# Antibody Fv variants against a Schitoviridae cold-shock domain protein

The target is a cold-shock domain (CSD) protein from Schitoviridae. Its site consists mainly of strands and adjoining loops that present aromatic, aliphatic and charged side chains.

Target sequence: MTQPQNGTVTWFSKVKGYGFAKVEGIEGDVMVHQSVIAMDGYRFLKPNQEITIVGTEQTDRGLRAVKVEV

Starting Fv: VH: QVQLVQSGAEVKKPGASVKVSCKASGYTFTYKAIHWVRQAPGQGLEWMGRIKINDGDTKYAPRLQDRVTMTRDTSTSTVYMELSSLRSEDTAVYYCARGDSFNRYYWGQGTTVTVSS VL: DVVMTQSPLSLPVTLGQPASISCKSSQSLLDELGINLLNWFQQRPGQSPRRLIYWASNRDSGVPDRFSGSGSGTDFTLKISRVEAEDVGVYYCMQDKEVPYTFGQGTRLEIK

Backbone model:
């Protein structure tokens, strides 16, 4: 089972619909797309916001969050 | 700092093989993909393929796929690119690059491979 | 294969003036999430390439803000707001949506 990890948002663009977070135990940024954010209403994040990353997947371009809880 | 250090220059005859190494330092090796890109003298860049370090999964450019092999050794943090059945048009500088960081991208110093009779 | 076409191939620029490089792809570079899988690289004389821009418009870490990228789908542009002497080199666009990943032919930027 994928263990949740603490993350801190580096930046997120409402217009682009994605951003990046620093995640405990992971070198480099992890990409967060608005579609994986578990929240009601308008899905976006703020710089320095604390989030929970539930699963990551390796892509050719880097690590991507599978699910984000706020 | 983060570095990709490649093996030294090679001179080969047509029909031989070459194996270029790329040793990574300064980061967690297993969460990254390593790409290989070559550049013939005076020419542009050509993507050859990439290997995911976590599972060894590879993708190769179709026109090279029957001659190229990429492997990794996680114990030494090293990736290898082997190109067989060398031809004169394989003369190039061969680069490894770290392609799994969204906001950082690192290149090795390049390895010159010369194929001549 | 996705063909990447750059223009111009040679770009002489007066120091301190803006520069603009076009890159056109033979297929849309938008992925299923609406992300443009287009990168810009700089290769200074005698050096390894360096990525400047990823996903069409995001600057890599440590890249000066005089570099900006724009465009979507098949048409992309790299801009340098004020060219400096250190900007001399060859610039490549590259798509990483479809295997094989492909580069444009390169644009040689020179100070005139």
């Amino acid at each position: 089972m994928t263990q949740p990890q603490n993350g801190t948002v580096t930046w997120f663009s409402k217009v682009k619909g994605y951003g990046f977070a620093k995640v405990e135990g992971i070198e480099g940024d992890v990409m967060v797309h608005q579609s994986v954010i578990a929240m009601d209403g308008y899905r976006f994040l703020k710089p320095n916001q604390e989030i929970t990353i539930v699963g990551t997947e390796q892509t050719d371009r880097g690590l991507r969050a599978v699910k984000v809880e706020v | 700092q983060v570095q990709l250090v490649q093996s030294g220059a090679e001179v080969k005859k047509p029909g031989a093989s070459v194996k270029v190494s790329c040793k990574a330092s300064g980061y967690t090796f297993t969460y990254k993909a390593i790409h290989w890109v070559r550049q013939a003298p005076g020419q542009g860049l050509e993507w050859m393929g990439r290997i995911k370090i976590n599972d060894g999964d590879t993708k190769y450019a179709p026109r090279l796929q029957d001659r190229v092999t990429m492997t990794r050794d996680t114990s030494t943090s090293t990736v290898y690119m082997e190109l067989s059945s060398l031809r004169s048009e394989d003369t190039a500088v061969y680069y490894c690059a770290r392609g799994d960081s969204f906001n950082r991208y690192y290149w090795g110093q390049g390895t010159t491979v010369t194929v001549s009779s | 294969d996705v063909v990447m076409t750059q223009s111009p191939l040679s770009l002489p620029v007066t120091l301190g003036q803006p520069a603009s490089i076009s890159c056109k792809s033979s297929q849309s570079l938008l992925d299923e999430l609406g992300i443009n899988l287009l990168n810009w690289f700089q290769q200074r004389p005698g050096q390894s390439p360096r990525r400047l821009i990823y996903w069409a418009s995001n600057r890599d870490s440590g890249v000066p803000d005089r570099f900006s990228g724009s465009g979507s789908g098949t048409d992309f542009t790299l801009k340098i707001s004020r060219v400096e002497a250190e900007d001399v080199g060859v610039y490549y666009c590259m798509q990483d949506k479809e295997v094989p990943y492909t580069f444009g032919q390169g644009t040689r930027l020179e100070i005139k």

All structures and outcomes here come from computed models of the complex, not from measurement. Numbering is sequential along each chain. Binder residues are marked heavy or light, and unmarked residues belong to the target.

1. Heavy Y31→D and heavy I53→T are made in the starting design, where the CDR-H1 tyrosine forms a backbone hydrogen bond with Q58 and the CDR-H2 isoleucine has no stable contact. The predicted gain is large, and this variant becomes the running best. The aspartate keeps the bond and packs against L63, while heavy T30, A33 and T53 add backbone bonds with Q58. Firmer anchoring of Q58 probably explains the gain, though neither substitution is isolated.

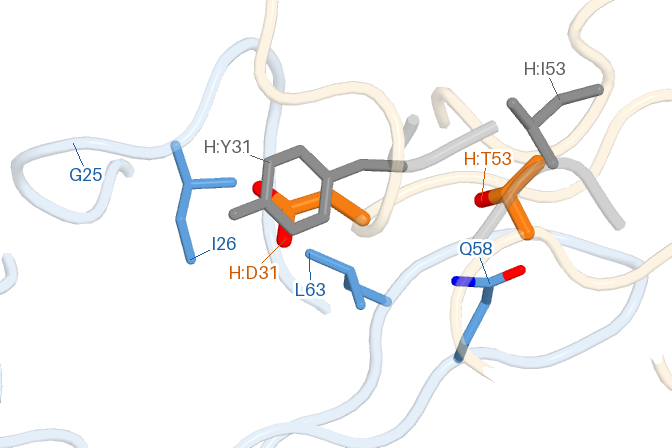
Heavy Y31→D and I53→T near Q58 and L63, with old side chains gray, new ones orange and target residues blue. Only one of the repeated predictions is pictured each time, with dashes for its possible hydrogen bonds; the discussion ignores those that don't recur across predictions.

2. Heavy A33→L replaces a backbone partner of Q58, and heavy F102→P removes a CDR-H3 ring lying against F20, D29, M31, R61 and G62. The modelled interface improves, and both are carried forward. The leucine reaches D60, while the proline retains only F20. The new packing may outweigh the loss of the ring.

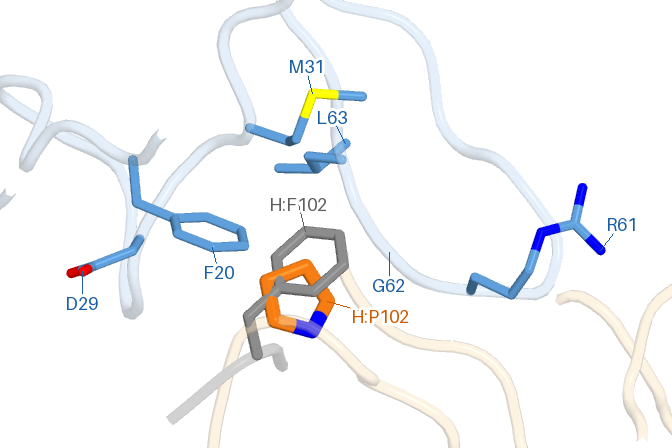
Heavy F102→P beside F20, M31 and R61.

3. This variant combines heavy D31→F, G99→H and S101→G with light L33→I. The aspartate and serine make backbone bonds with Q58 and R61 respectively, the glycine has no regular partner, and the leucine contacts H33. It underperforms heavily in silico. The histidine meets R61 and the isoleucine preserves the H33 contacts, but the bonds to Q58 and R61 disappear, which is the likely cost.

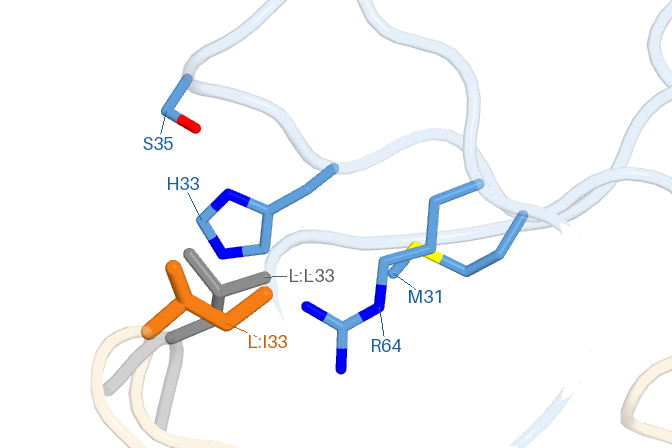
Light L33→I near H33 and R64.

4. Heavy N54→D, P102→F and N103→P accompany light W55→F. Beforehand, heavy N54 grazes Q58, the proline rests on F20, heavy N103 contacts G28 and D29, and the tryptophan covers Y18, F20 and M31. The calculation favors this variant, which becomes the running best. Restored heavy F102 packs against F20, R61 and G62 and bonds backbone to backbone with D29, perhaps positioned by the neighboring proline. Light F55 keeps Y18 and F20, and light I35 picks up M31.

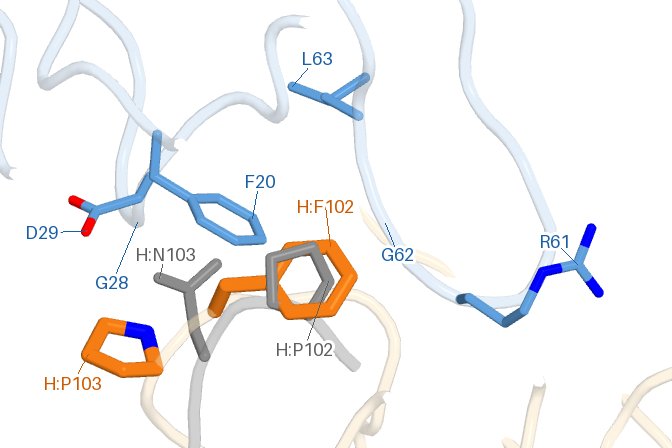
Heavy P102→F and N103→P among F20, D29, R61 and G62.

5. Heavy Y27→K alters a residue at the fringe of E27, and light Y101→H alters a CDR-L3 ring that packs and hydrogen-bonds with D60. The result is a predicted loss. Histidine keeps both interactions, but heavy R50 loses its packing on D60 and heavy D31 its bond with Q58, so the cost may be indirect.

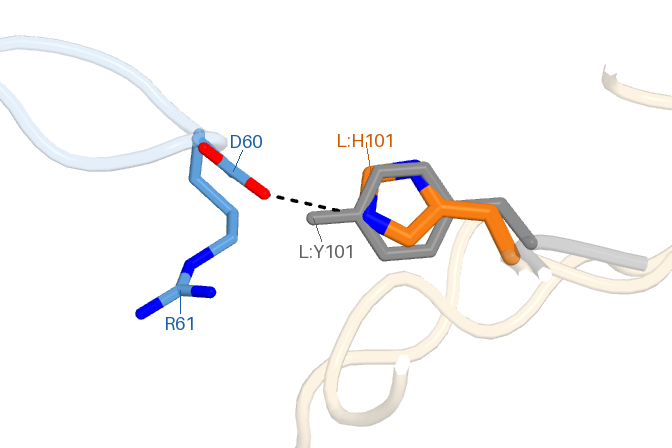
Light Y101→H beside D60 and R61.

6. The substitutions are heavy Y27→F, heavy D31→N, light E32→D and light Y54→L. The old residues respectively skim E27, bond with Q58, form a salt bridge with R64 and lie against F20. The modelled interface deteriorates. Asparagine keeps the Q58 bond, but the shorter aspartate misses R64 and leucine scarcely reaches F20, suggesting that side-chain reach matters at these light-chain positions.

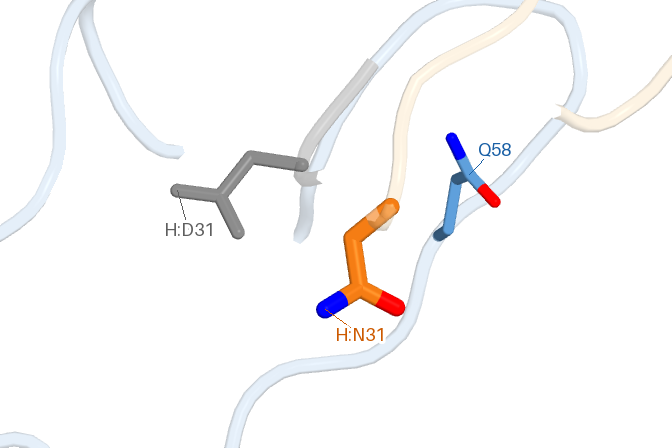
Heavy D31→N beside Q58.

7. Light E32→W, I35→V, L37→Q and S57→Y replace, in order, the partners of R64, of Y18 and M31, of R61, and of K16. The variant is strongly disfavored by the calculation. No reliable binding mode emerges, so new contacts cannot be assigned. Removing a charge while adding bulky rings could contribute.

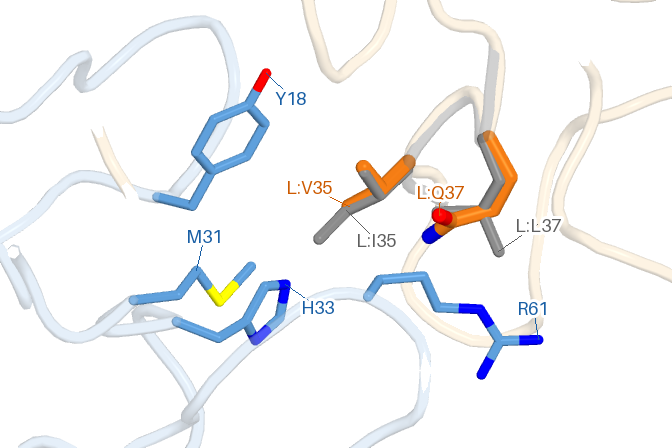
Light I35→V and L37→Q with Y18, M31 and R61.

8. Heavy K52→Q and S101→K change residues with only glancing contacts, while light F55→M and S57→Q change the ring on Y18 and F20 and a hydrogen-bond partner of K16. A large predicted loss follows. Methionine still meets both aromatics, and glutamine touches K16 without bonding to it. Loss of ring-to-ring packing or of that bond may be responsible, but the contacts change little for so large an effect.

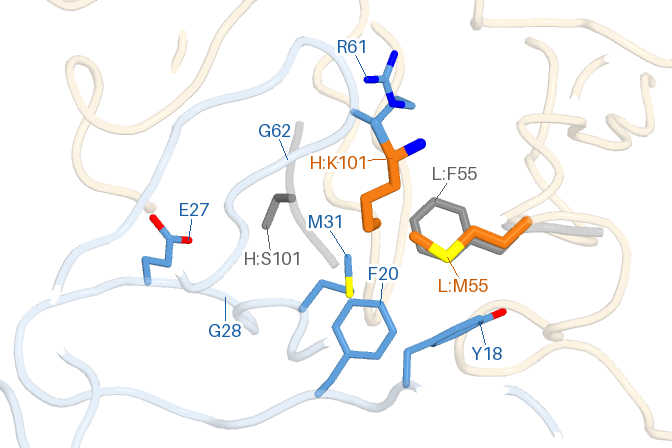
Light F55→M and heavy S101→K near Y18, F20, R61 and G62.

9. Heavy D100→P and light L33→P replace a hydrogen-bond partner of Q58 and a side chain resting on H33. The modelled interface deteriorates sharply. Heavy P100 engages D60, R61 and G62 instead, light P33 only brushes H33, and light F55 leaves F20. The prolines may constrain the loops in ways that disturb packing elsewhere.

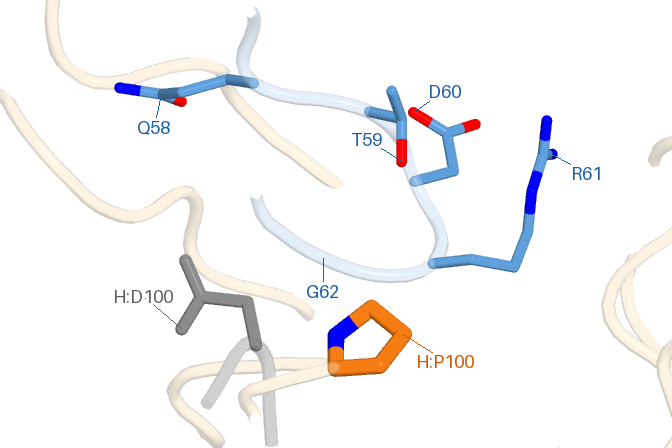
Heavy D100→P along the target segment from Q58 to G62.

10. Light L33→Y and I35→V alter CDR-L1, where the leucine contacts H33 and the isoleucine spans Y18 and M31. The prediction is essentially unchanged, and the running best stays. Tyrosine keeps H33, adds a backbone bond there and reaches R64. Valine gives up M31, which light F55 now covers, so the changes plausibly offset one another.

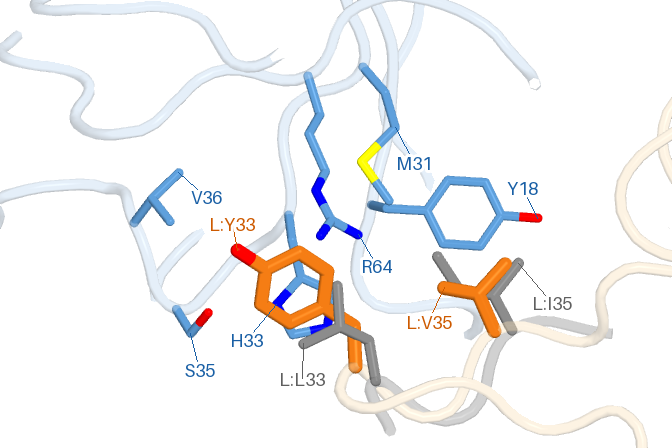
Light L33→Y and I35→V near Y18, M31, H33 and R64.

11. Heavy L33→H and D100→S replace partners of D60 and Q58, while light L33→T and I35→F replace those of H33, Y18 and M31. This variant underperforms by a wide margin in silico. Its placement on the target is too uncertain for contacts to explain the result.

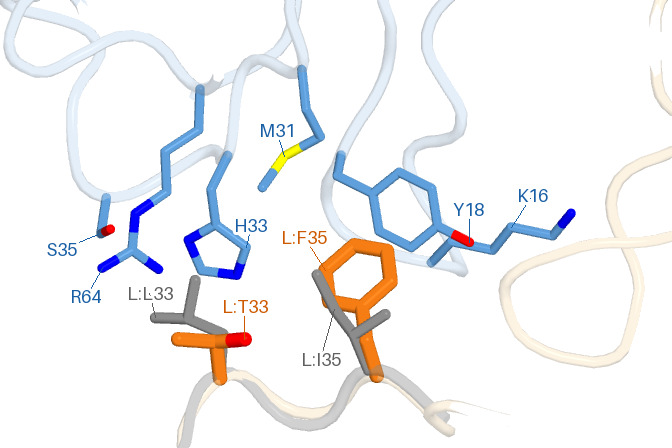
Light I35→F and L33→T, overlaid on the running best's pose, near Y18, M31 and H33.

12. Heavy K52→L changes a residue on the edge of Q58, and light F55→W returns tryptophan to the position facing Y18 and F20. The predicted loss is large. Tryptophan regains M31 as light I35 loses it, and the links from light E32 to R64 and heavy D100 to Q58 vanish. The larger ring may unsettle its neighbors, although earlier designs accommodate it and the lysine substitution could also be responsible.

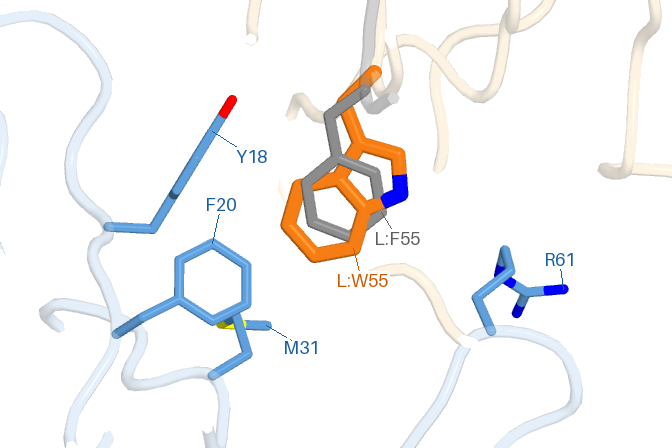
Light F55→W against Y18, F20 and M31.

13. Light D96→E and Y101→K replace CDR-L3 residues that pack and hydrogen-bond with R61 and D60, respectively. The calculation strongly disfavors the pair. Both new side chains make only marginal contact despite carrying charges opposite to their partners, suggesting that this loop needs close fit as well as complementary charge.

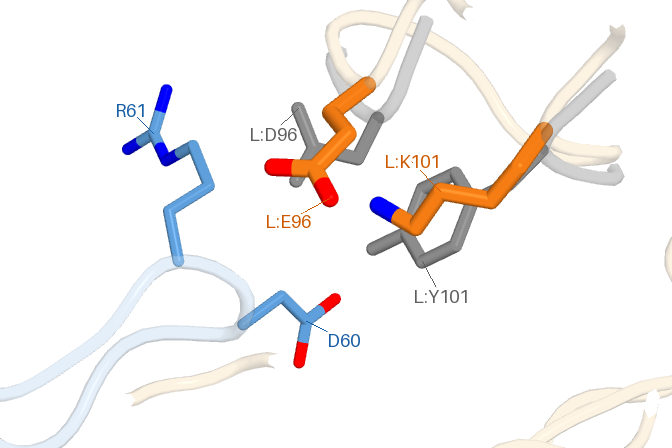
Light Y101→K and D96→E beside D60 and R61.

14. Light I35→V shortens the side chain on Y18 and M31, and light D96→Y replaces a partner of R61. The modelled interface deteriorates markedly. Valine keeps only Y18, while tyrosine touches R61 without the backbone bond. Since valine is tolerated in variant 10, losing the small acidic residue beside R61 is the likelier cause.

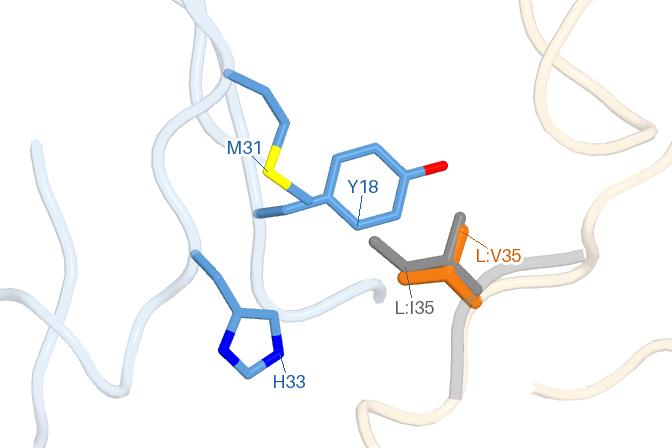
Light I35→V near Y18, M31 and H33.

15. Heavy F102→M removes the ring on F20, R61 and G62, and light F55→R removes the ring on Y18 and F20. The variant greatly underperforms in silico. The Fv shifts, leaving methionine against F20 and D29, and arginine against F20 alone. One or both rings probably help set the binding orientation.

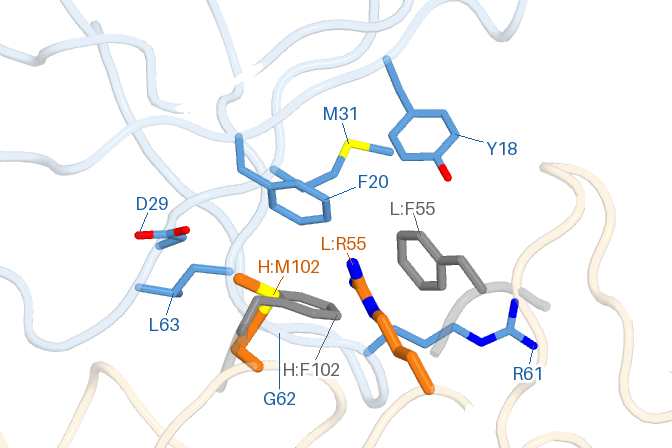
Heavy F102→M and light F55→R among Y18, F20, D29 and R61.

16. Light E32→R reverses the charge paired with R64, and light Y54→A truncates the framework ring on F20. The outcome is a large predicted loss. Neither new residue holds a contact, and heavy F102 slips from R61 and G62. Light D31 takes over the R64 salt bridge, apparently without making up for the lost packing.

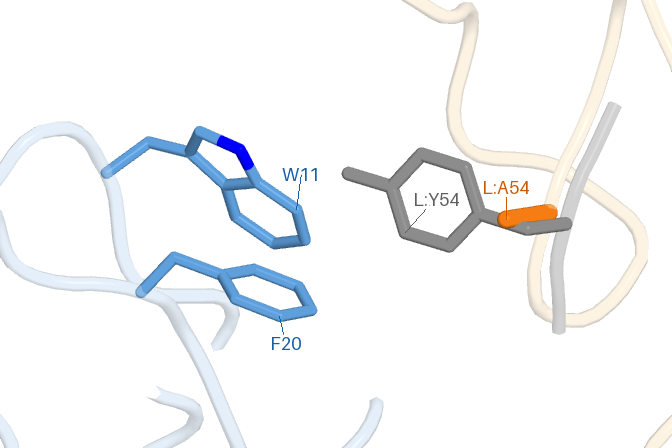
Light Y54→A near W11 and F20.

Variant 4 is the best overall, with a large predicted gain over the start. It carries heavy Y31→D, A33→L, I53→T, N54→D and N103→P, together with light W55→F.

Final Fv: VH: QVQLVQSGAEVKKPGASVKVSCKASGYTFTDKLIHWVRQAPGQGLEWMGRIKTDDGDTKYAPRLQDRVTMTRDTSTSTVYMELSSLRSEDTAVYYCARGDSFPRYYWGQGTTVTVSS VL: DVVMTQSPLSLPVTLGQPASISCKSSQSLLDELGINLLNWFQQRPGQSPRRLIYFASNRDSGVPDRFSGSGSGTDFTLKISRVEAEDVGVYYCMQDKEVPYTFGQGTRLEIK

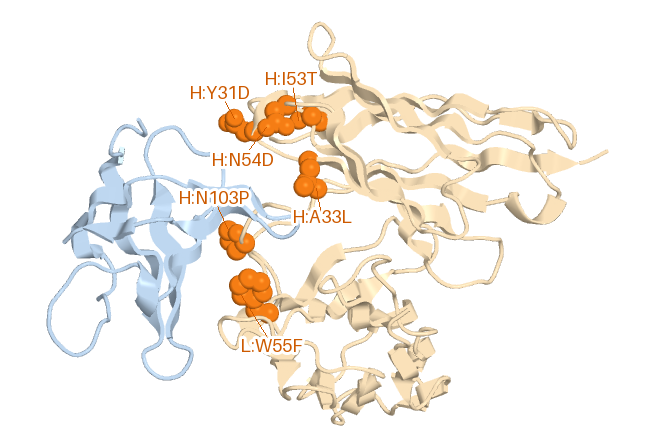
The final complex, with the target pale blue, the binder pale orange and side chains that differ from the start as orange spheres.

The predictions favor aromatic cover for the target's Y18 and F20 patch, supplied by heavy F102 and light Y54 and F55. Hydrophobic light L33, I35 and L37 extend the packing to H33, M31 and R61, with some latitude: tyrosine at light 33 is tolerated together with valine at light 35.

Around this core, the calculation favors closely fitted polar partners. D60 takes salt bridges from heavy R50 and K59, packing from heavy L33 and a hydrogen bond from light Y101. R61 suits the short light D96, R64 the longer light E32, and E27 the basic heavy R98. Heavy D31 and D100 hydrogen-bond with Q58, as light S57 and N58 do with K16.

Disfavored combinations include those that remove the light-chain rings on F20, shorten or reverse light E32, enlarge light D96, or put prolines at heavy 100 and light 33. Because every variant carries several substitutions, these preferences for individual positions remain inferences.